Client: The target is a START-like domain-containing protein: MRRKIELEYIFSSSVKVLFSRLSTPAGLSEWFADDVFQKGNQFIFIWNGSEQPATLVELKSNAVVRFRWDDAEEEDEYFEFNIHVEPLTGDVALIITDFADEDEVNDTIELWNKQMDILHRNLGA

The starting binder is a nanobody, with each chain numbered sequentially: QWQLVESGGGLVQAGGSLRLSCTASGFKKRLPYMGWYRQTAGNEREWVAFINSRGKTNYADSVKGRFTISRDNAKNTVYLQMNSLKPEDTAVYYCATSRVKRPMDLSWGQGTPVTVSS

The two are predicted to dock like this:
Amino acid sequence: MRRKIELEYIFSSSVKVLFSRLSTPAGLSEWFADDVFQKGNQFIFIWNGSEQPATLVELKSNAVVRFRWDDAEEEDEYFEFNIHVEPLTGDVALIITDFADEDEVNDTIELWNKQMDILHRNLGA
Amino acid sequence: QWQLVESGGGLVQAGGSLRLSCTASGFKKRLPYMGWYRQTAGNEREWVAFINSRGKTNYADSVKGRFTISRDNAKNTVYLQMNSLKPEDTAVYYCATSRVKRPMDLSWGQGTPVTVSS
């Protein structure tokens, strides 16, 4: 069974700019994958020439982007980007939800940290 | 310290078969992603096939129906059975693995050359 992972990252960018990087093929190809294509609700992420299809299962403008890998073994598993504005600071927080087997949790977190560093640099934040 | 060691490459006539293997050592767990890539001179590495830890496979269109990927989790070994080989299959074949389920941040073997003569 997979463990639920929730990670928080703080950005100085606007909500709209961050959301565009999380919700569009062009935006996702800037930091998440080498290239991204979309056909309807299917997103095809490309890493090292390998196509990795996922389905966009929830989209709430400027708030939520949720994907489920097409090869997912558990129907309830997904990965999700969720944007919040911190009430006291006005900081834009990105909450990432993912799932990993227990022995993959640390590697999954390290990879998200690496990808978030790329996104921060992409956004100038 | 991890290692990926490929074997099974060589010279074969068109229409022939080869079986490549790659053993991963120094990893403390099963690998979520194991795959094969190939590279010809002057070109980028091309994805060939992958297999996940539960045995689900996928193949590049150029090899589908001719190549079969499989794994032995007890030996942490991935295999590529290559049948009906063509001269355009000539390449250095690389084993690749990831510590996550997607082919991100791959670790690579040293490569094993395959030459398919006409």
């Amino acid at each position: 069974m997979r463990r639920k992972i929730e990670l928080e990252y703080i950005f100085s960018s606007s909500v709209k700019v961050l959301f565009s990087r999380l919700s569009t093929p062009a935006g996702l190809s800037e930091w998440f994958a080498d290239d991204v294509f979309q056909k309807g609700n299917q997103f095809i992420f490309i890493w090292n020439g390998s196509e990795q299809p996922a389905t966009l299962v929830e989209l709430k403008s400027n708030a939520v982007v949720r994907f489920r890998w097409d090869d997912a073994e558990e129907e309830d598993e997904y990965f999700e980007f969720n944007i919040h504005v911190e009430p006291l600071t006005g900081d834009v927080a990105l909450i990432i939800t993912d799932f990993a087997d227990e022995d993959e949790v640390n590697d999954t977190i390290e990879l998200w940290n690496k990808q978030m560093d790329i996104l921060h640099r992409n956004l100038g934040a | 310290q991890w290692q990926l060691v490929e074997s099974g490459g060589g010279l074969v006539q068109a229409g022939g078969s080869l079986r490549l293997s790659c053993t991963a050592s120094g990893f403390k767990k099963r690998l979520p992603y194991m795959g094969w890539y190939r590279q010809t001179a002057g070109n980028e590495r091309e994805w060939v096939a992958f297999i996940n830890s539960r045995g689900k496979t996928n193949y590049a269109d150029s090899v589908k129906g001719r190549f079969t990927i499989s794994r032995d989790n007890a030996k942490n070994t991935v295999y590529l059975q290559m049948n009906s080989l063509k001269p355009e299959d000539t390449a250095v074949y690389y084993c690749a693995t990831s510590r996550v389920k997607r082919p991100m941040d791959l670790s690579w073997g040293q490569g094993t050359p395959v030459t398919v003569s006409s």

Consultant: All structures and binding outcomes here are computed predictions, not laboratory measurements.

Client: Binder R30 pairs with target D101 and E104, R54 with E73, and D105 with K114, while P103 rests on target W47, S50 and Q52. With R30→Y, R54→L, P103→D and D105→T, would binding suffer?

Consultant: Yes, predicted binding suffers badly. The pose changes: L54 meets target D70 and D71, Y30 and T105 have no steady partners, and binder D103 makes little contact. Lost salt bridges and proline packing probably both matter.

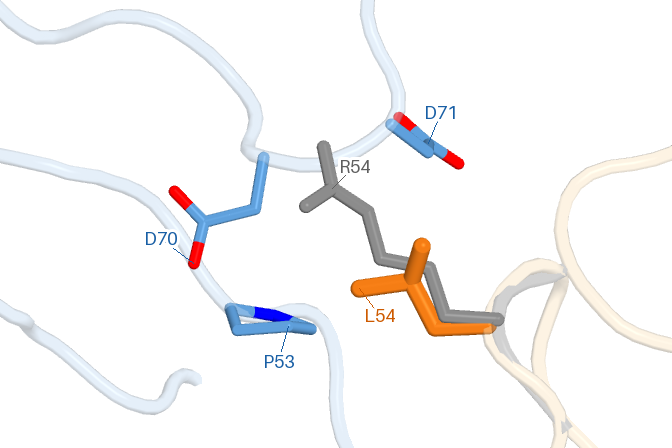
R54→L near target P53, D70 and D71, with the old binder overlaid on the new pose (old side chain gray, new orange, target blue). Throughout, dashed lines are the polar contacts of just the one model drawn; the discussion ignores those that don't recur across predictions.

Client: Binder Y33 grazes target S50, while R102 contacts target W47, Q52, W69 and D71. Do Y33→I and R102→K weaken the interaction?

Consultant: Yes, the modelled interaction is far weaker. No reliable pose emerges, so contacts cannot explain why.

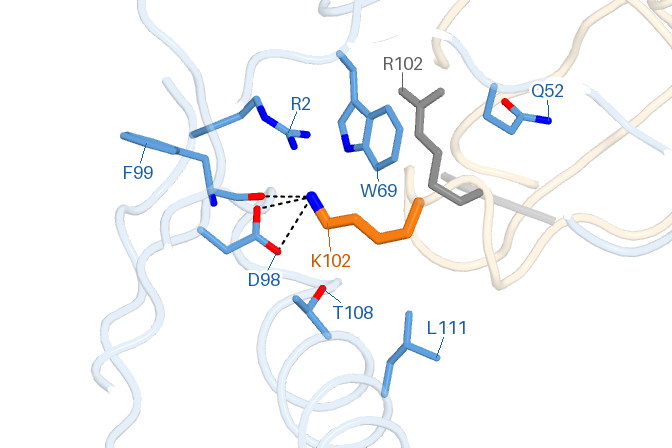
R102→K with target Q52, W69, D98 and L111.

Client: Binder P32 touches target E104, R99 pairs with target D107 and E110, and K101 lies against target R2. Should a design with P32→K, R99→L and K101→R bind worse than the start?

Consultant: No, it is predicted to bind better and becomes the current lead. K32 forms a salt bridge with target E104, R101 reaches target W69 and D71, and L99 touches target D107. The new charge pairs may outweigh the lost ones, although both basic replacements sit near the target's positive R2.

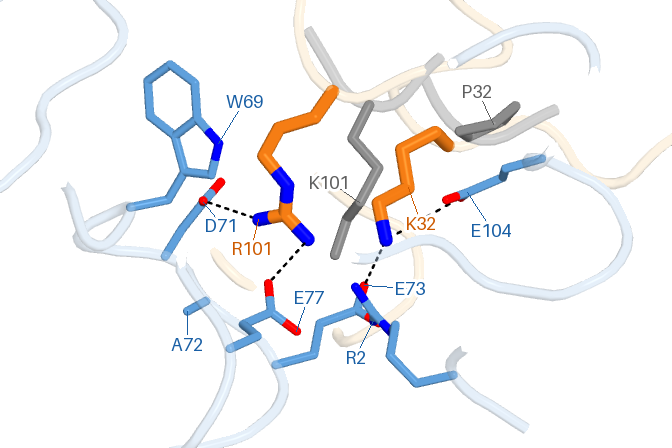
K101→R and P32→K with target R2, W69, D71 and E104.

Client: Binder N58 hydrogen-bonds to the target's E51 backbone, and R101 pairs with target D71. R102 now nestles among target F32, W47, W69, L111 and W112, with P103 against target W47. What happens with N58→V, R101→S, R102→G and P103→L?

Consultant: Computed binding deteriorates sharply. The pose is too uncertain to read, though stripping CDR3 of its packing is a plausible cause.

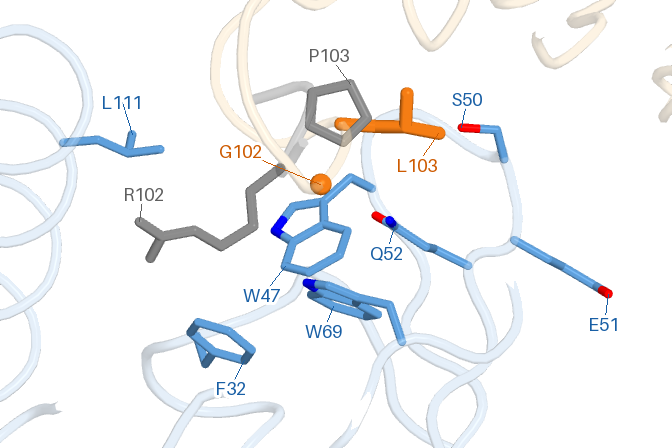
R102→G and P103→L with target F32, W47, W69 and L111.

Client: Binder K32 and R101 pair with target E104 and D71, and P103 touches target W47 and Q52. Are K32→Q, R101→L and P103→T harmful or helpful?

Consultant: Very harmful, the predictions suggest. Q32 hydrogen-bonds to target E104, but L101 and T103 only skim the surface. Losing charge pairs together with the proline's fit probably costs too much.

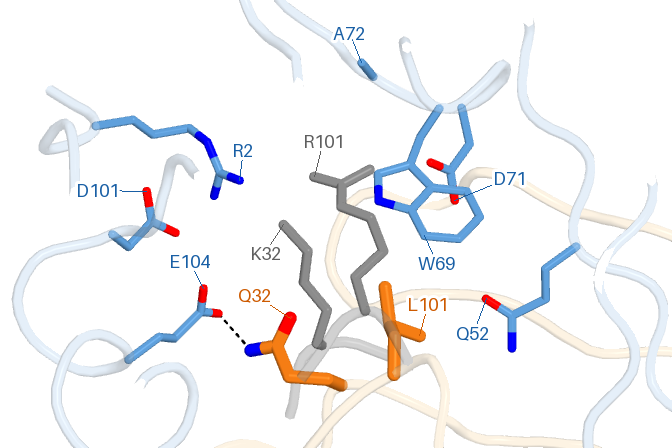
R101→L and K32→Q with target Q52, D71 and E104.

Client: Binder K29 pairs with target D107, S53 has no steady partner, N58 bonds to target E51, and M104 touches target W47, L111 and Q115. Give me a call on K29→G, S53→R, N58→R and M104→V: keep, cut or indifferent?

Consultant: Cut; predicted binding worsens. R53 and R58 gain salt bridges to target D101 and E51, and V104 retains target W47 and L111, but G29 holds nothing. Binder Y33 and F50 also lose contacts. No single replacement can be blamed.

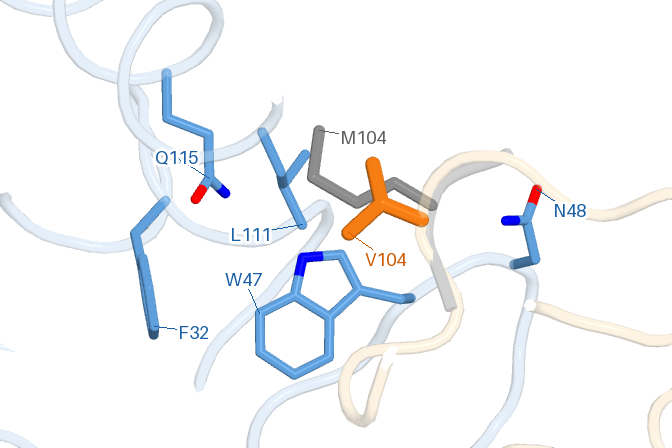
M104→V with target W47, N48, L111 and Q115.

Client: Binder K29 and K32 pair with target D107 and E104, and P103 sits against target W47. With K29→F, K32→A and P103→A, would binding suffer?

Consultant: Yes, it is expected to suffer greatly. F29 and A32 lack steady contacts. A103 keeps the backbone hydrogen bond to target N48 but loses the packing, suggesting that alanine does only part of the proline's job.

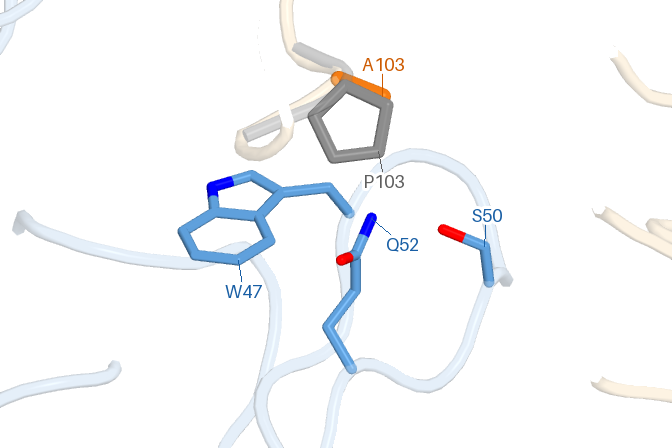
P103→A with target W47, S50 and Q52.

Client: Binder R30 bridges target D101, D103 and E104, V100 touches target D107, and M104 covers target W47 and L111. Do R30→K, V100→L and M104→D weaken the interaction?

Consultant: Yes, the modelled interaction weakens. L100 adds target L111, but K30 keeps only target D101, D104 hardly engages, and binder D105 loses target K114. Aspartate is probably a poor match for that hydrophobic patch.

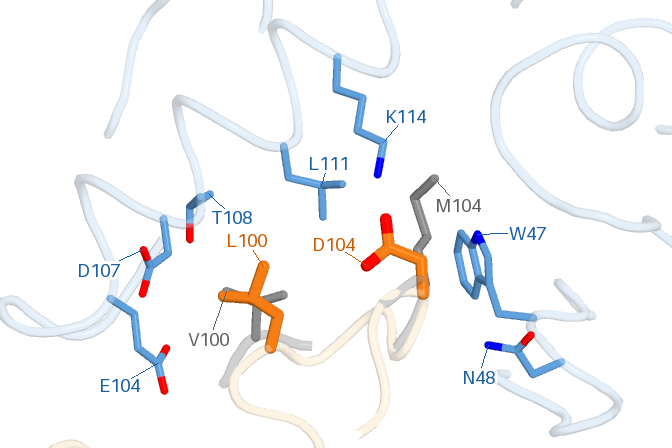
M104→D and V100→L with target W47, D107, L111 and K114.

Client: Binder K29 and D105 pair with target D107 and K114, and F50 leans on target S50. Should a design with K29→V, F50→T and D105→S bind worse than the current lead?

Consultant: Yes, far worse by prediction. Both salt bridges disappear, and T50 merely brushes target S50. These smaller, neutral side chains probably lack the reach and charge to hold those partners.

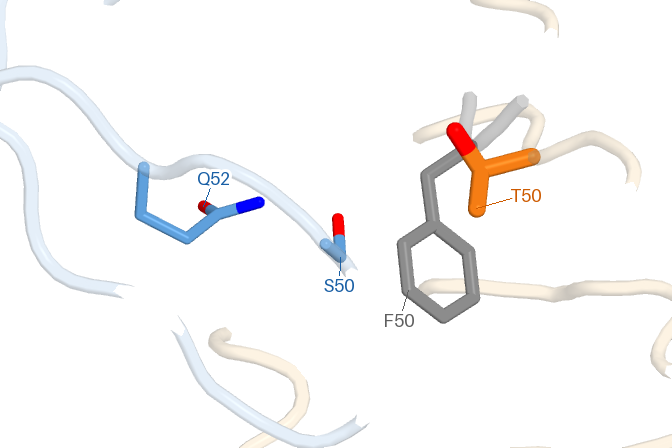
F50→T with target S50 and Q52.

Client: Binder N58 bonds to the target's E51 backbone, while R102 occupies the aromatic pocket and hydrogen-bonds to target Q115. What happens with N58→Y and R102→H?

Consultant: Predicted binding falls steeply. Y58 finds target P53 and D71. H102 retains target W47, W69 and L111 but misses F32, W112 and Q115, so histidine may be too short.

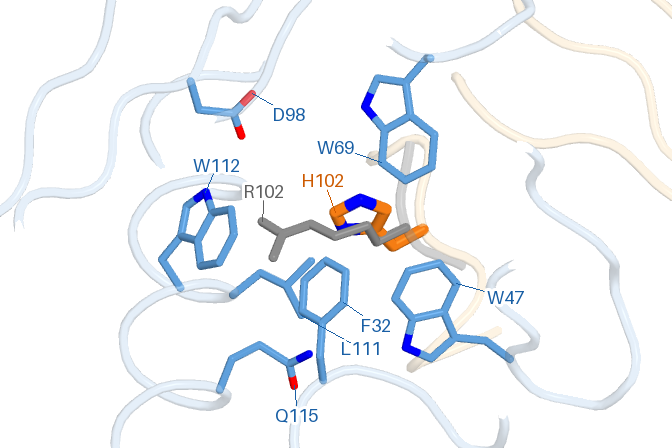
R102→H with target F32, W47, W69, W112 and Q115.

Client: Binder R30 holds target D101, D103 and E104, and R102 reaches target F32 and W112. Are R30→I and R102→K harmful or helpful?

Consultant: Harmful, as modelled. I30 has no lasting contact, while K102 settles by target Q52, W69 and D71. Positive charge alone apparently cannot reproduce arginine's fit, though the lost R30 bridges may also contribute.

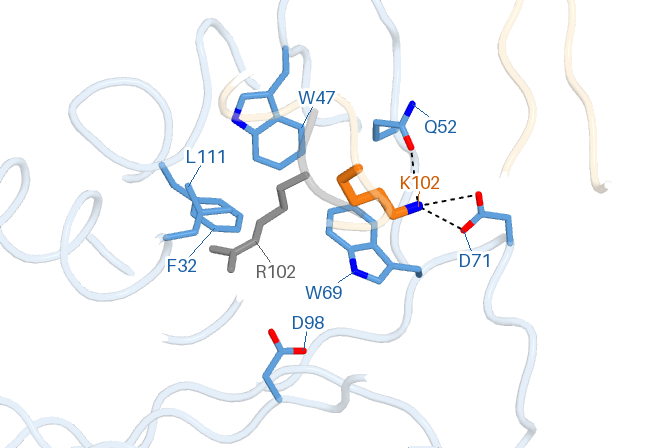
R102→K with target F32, Q52, W69 and D71.

Client: Binder R54 pairs with target E73, N58 bonds to target E51, and P103 and M104 both contact target W47 and N48. Keep, cut or indifferent on R54→Y, N58→R, P103→G and M104→P?

Consultant: Cut; computed binding is much worse. R58 adds a salt bridge to target E51 and P104 keeps most contacts, but Y54 touches target E73 without charge pairing, and G103 scarcely engages. Glycine may loosen a loop that proline holds in shape.

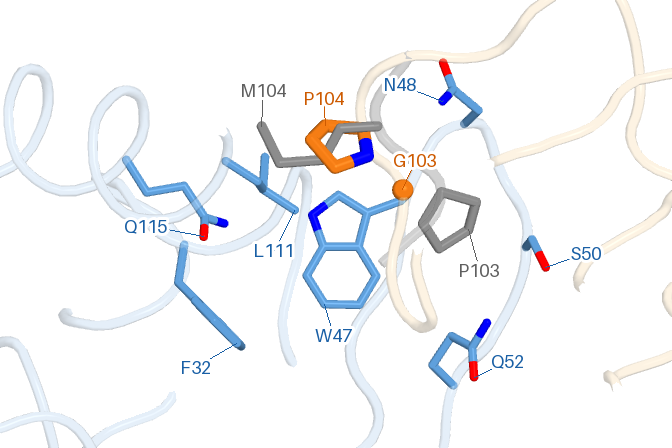
M104→P and P103→G with target W47, N48 and L111.

Client: Binder S53 lacks a steady partner, and M104 touches target W47, L111 and Q115. With just S53→R and M104→V, would binding suffer?

Consultant: No, predicted binding improves, making this the current lead. R53 bridges target D101 and E104, plausibly driving the gain, while V104 keeps target W47, L111 and the backbone bond to N48. The earlier loss with this pair therefore points to K29→G, N58→R or both.

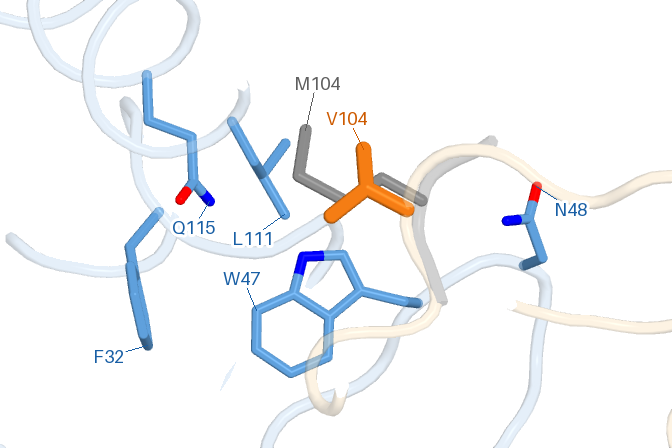
M104→V with target F32, W47, N48 and L111.

Client: Binder K32 now pairs with target E73 and E104, T57 has no steady contact, N58 bonds to target E51, and V100 touches target D107. Do K32→A, T57→A, N58→R and V100→T weaken the interaction?

Consultant: No, the modelled interaction tightens, and this becomes the current lead. R58 keeps the backbone bond and adds target Q52, P53 and a salt bridge to D71. Binder Y33 also gains target Q52. A32 only grazes target E104, A57 stays unengaged, and T100 retains target D107. The network around R58 may more than repay the lost lysine, but no design isolates it.

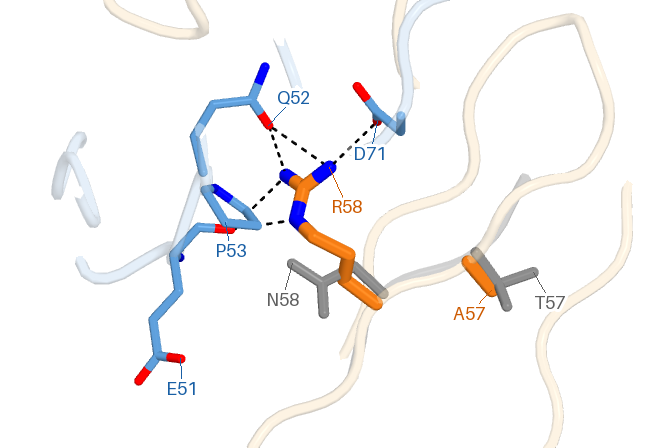
N58→R and T57→A with target E51, Q52, P53 and D71.

Client: Binder L99 skims target E104 and D107, while R102, in its pocket, now also bonds to target D98 and T108. Should a design with L99→Y and R102→N bind worse than the current lead?

Consultant: Yes, it is predicted to bind far worse. Y99 finds no steady partner, and N102 keeps only target W47 and L111. Short, neutral asparagine probably leaves the pocket underfilled.

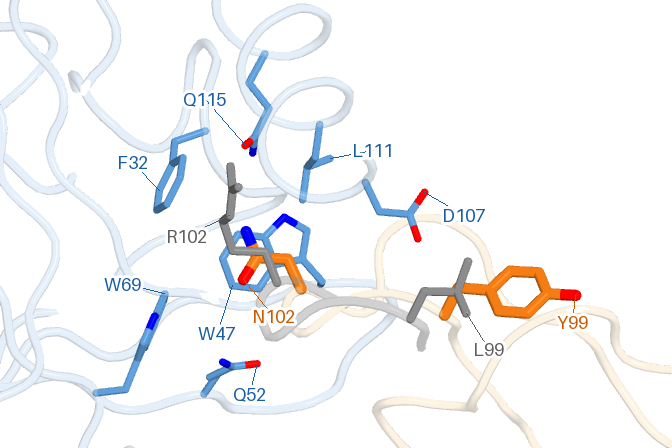
R102→N and L99→Y with target F32, W47, W69, D107 and L111.

Client: Which design is best overall?

Consultant: The current lead, predicted to bind far better than the start. It carries P32→A, S53→R, T57→A, N58→R, R99→L, V100→T, K101→R and M104→V: QWQLVESGGGLVQAGGSLRLSCTASGFKKRLAYMGWYRQTAGNEREWVAFINRRGKARYADSVKGRFTISRDNAKNTVYLQMNSLKPEDTAVYYCATSLTRRPVDLSWGQGTPVTVSS

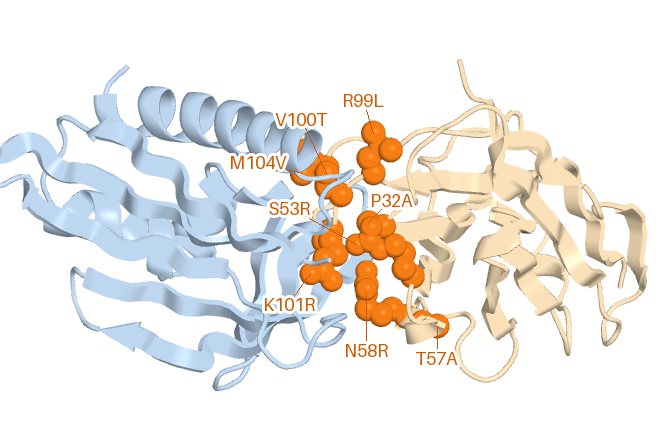
The final complex, with the target pale blue, the binder pale orange and side chains that differ from the start as orange spheres.

Client: What does this target want from a binder?

Consultant: The predictions favor a CDR3 anchored by R102, whose long side chain lies among target F32, W47, W69, L111 and W112 while its charged tip pairs with D98. Beside it, they favor proline at binder position 103 and a hydrophobic residue such as valine at 104, both against target W47 with backbone bonds to N48.

Around that core, they favor complementary charges: binder K29 with target D107, R30 with D101, R53 with E73, D101 and E104, R58 with D71, R101 with E73 and E77, and D105 with K114. The binder's aromatic Y33, Y37, W47 and F50 line the target from N48 to Q52.

They disfavor shortening binder R102, replacing P103, putting an acid at 104, or removing the charges at 29, 30 and 105. Because replacements come in groups, each of these preferences remains an inference.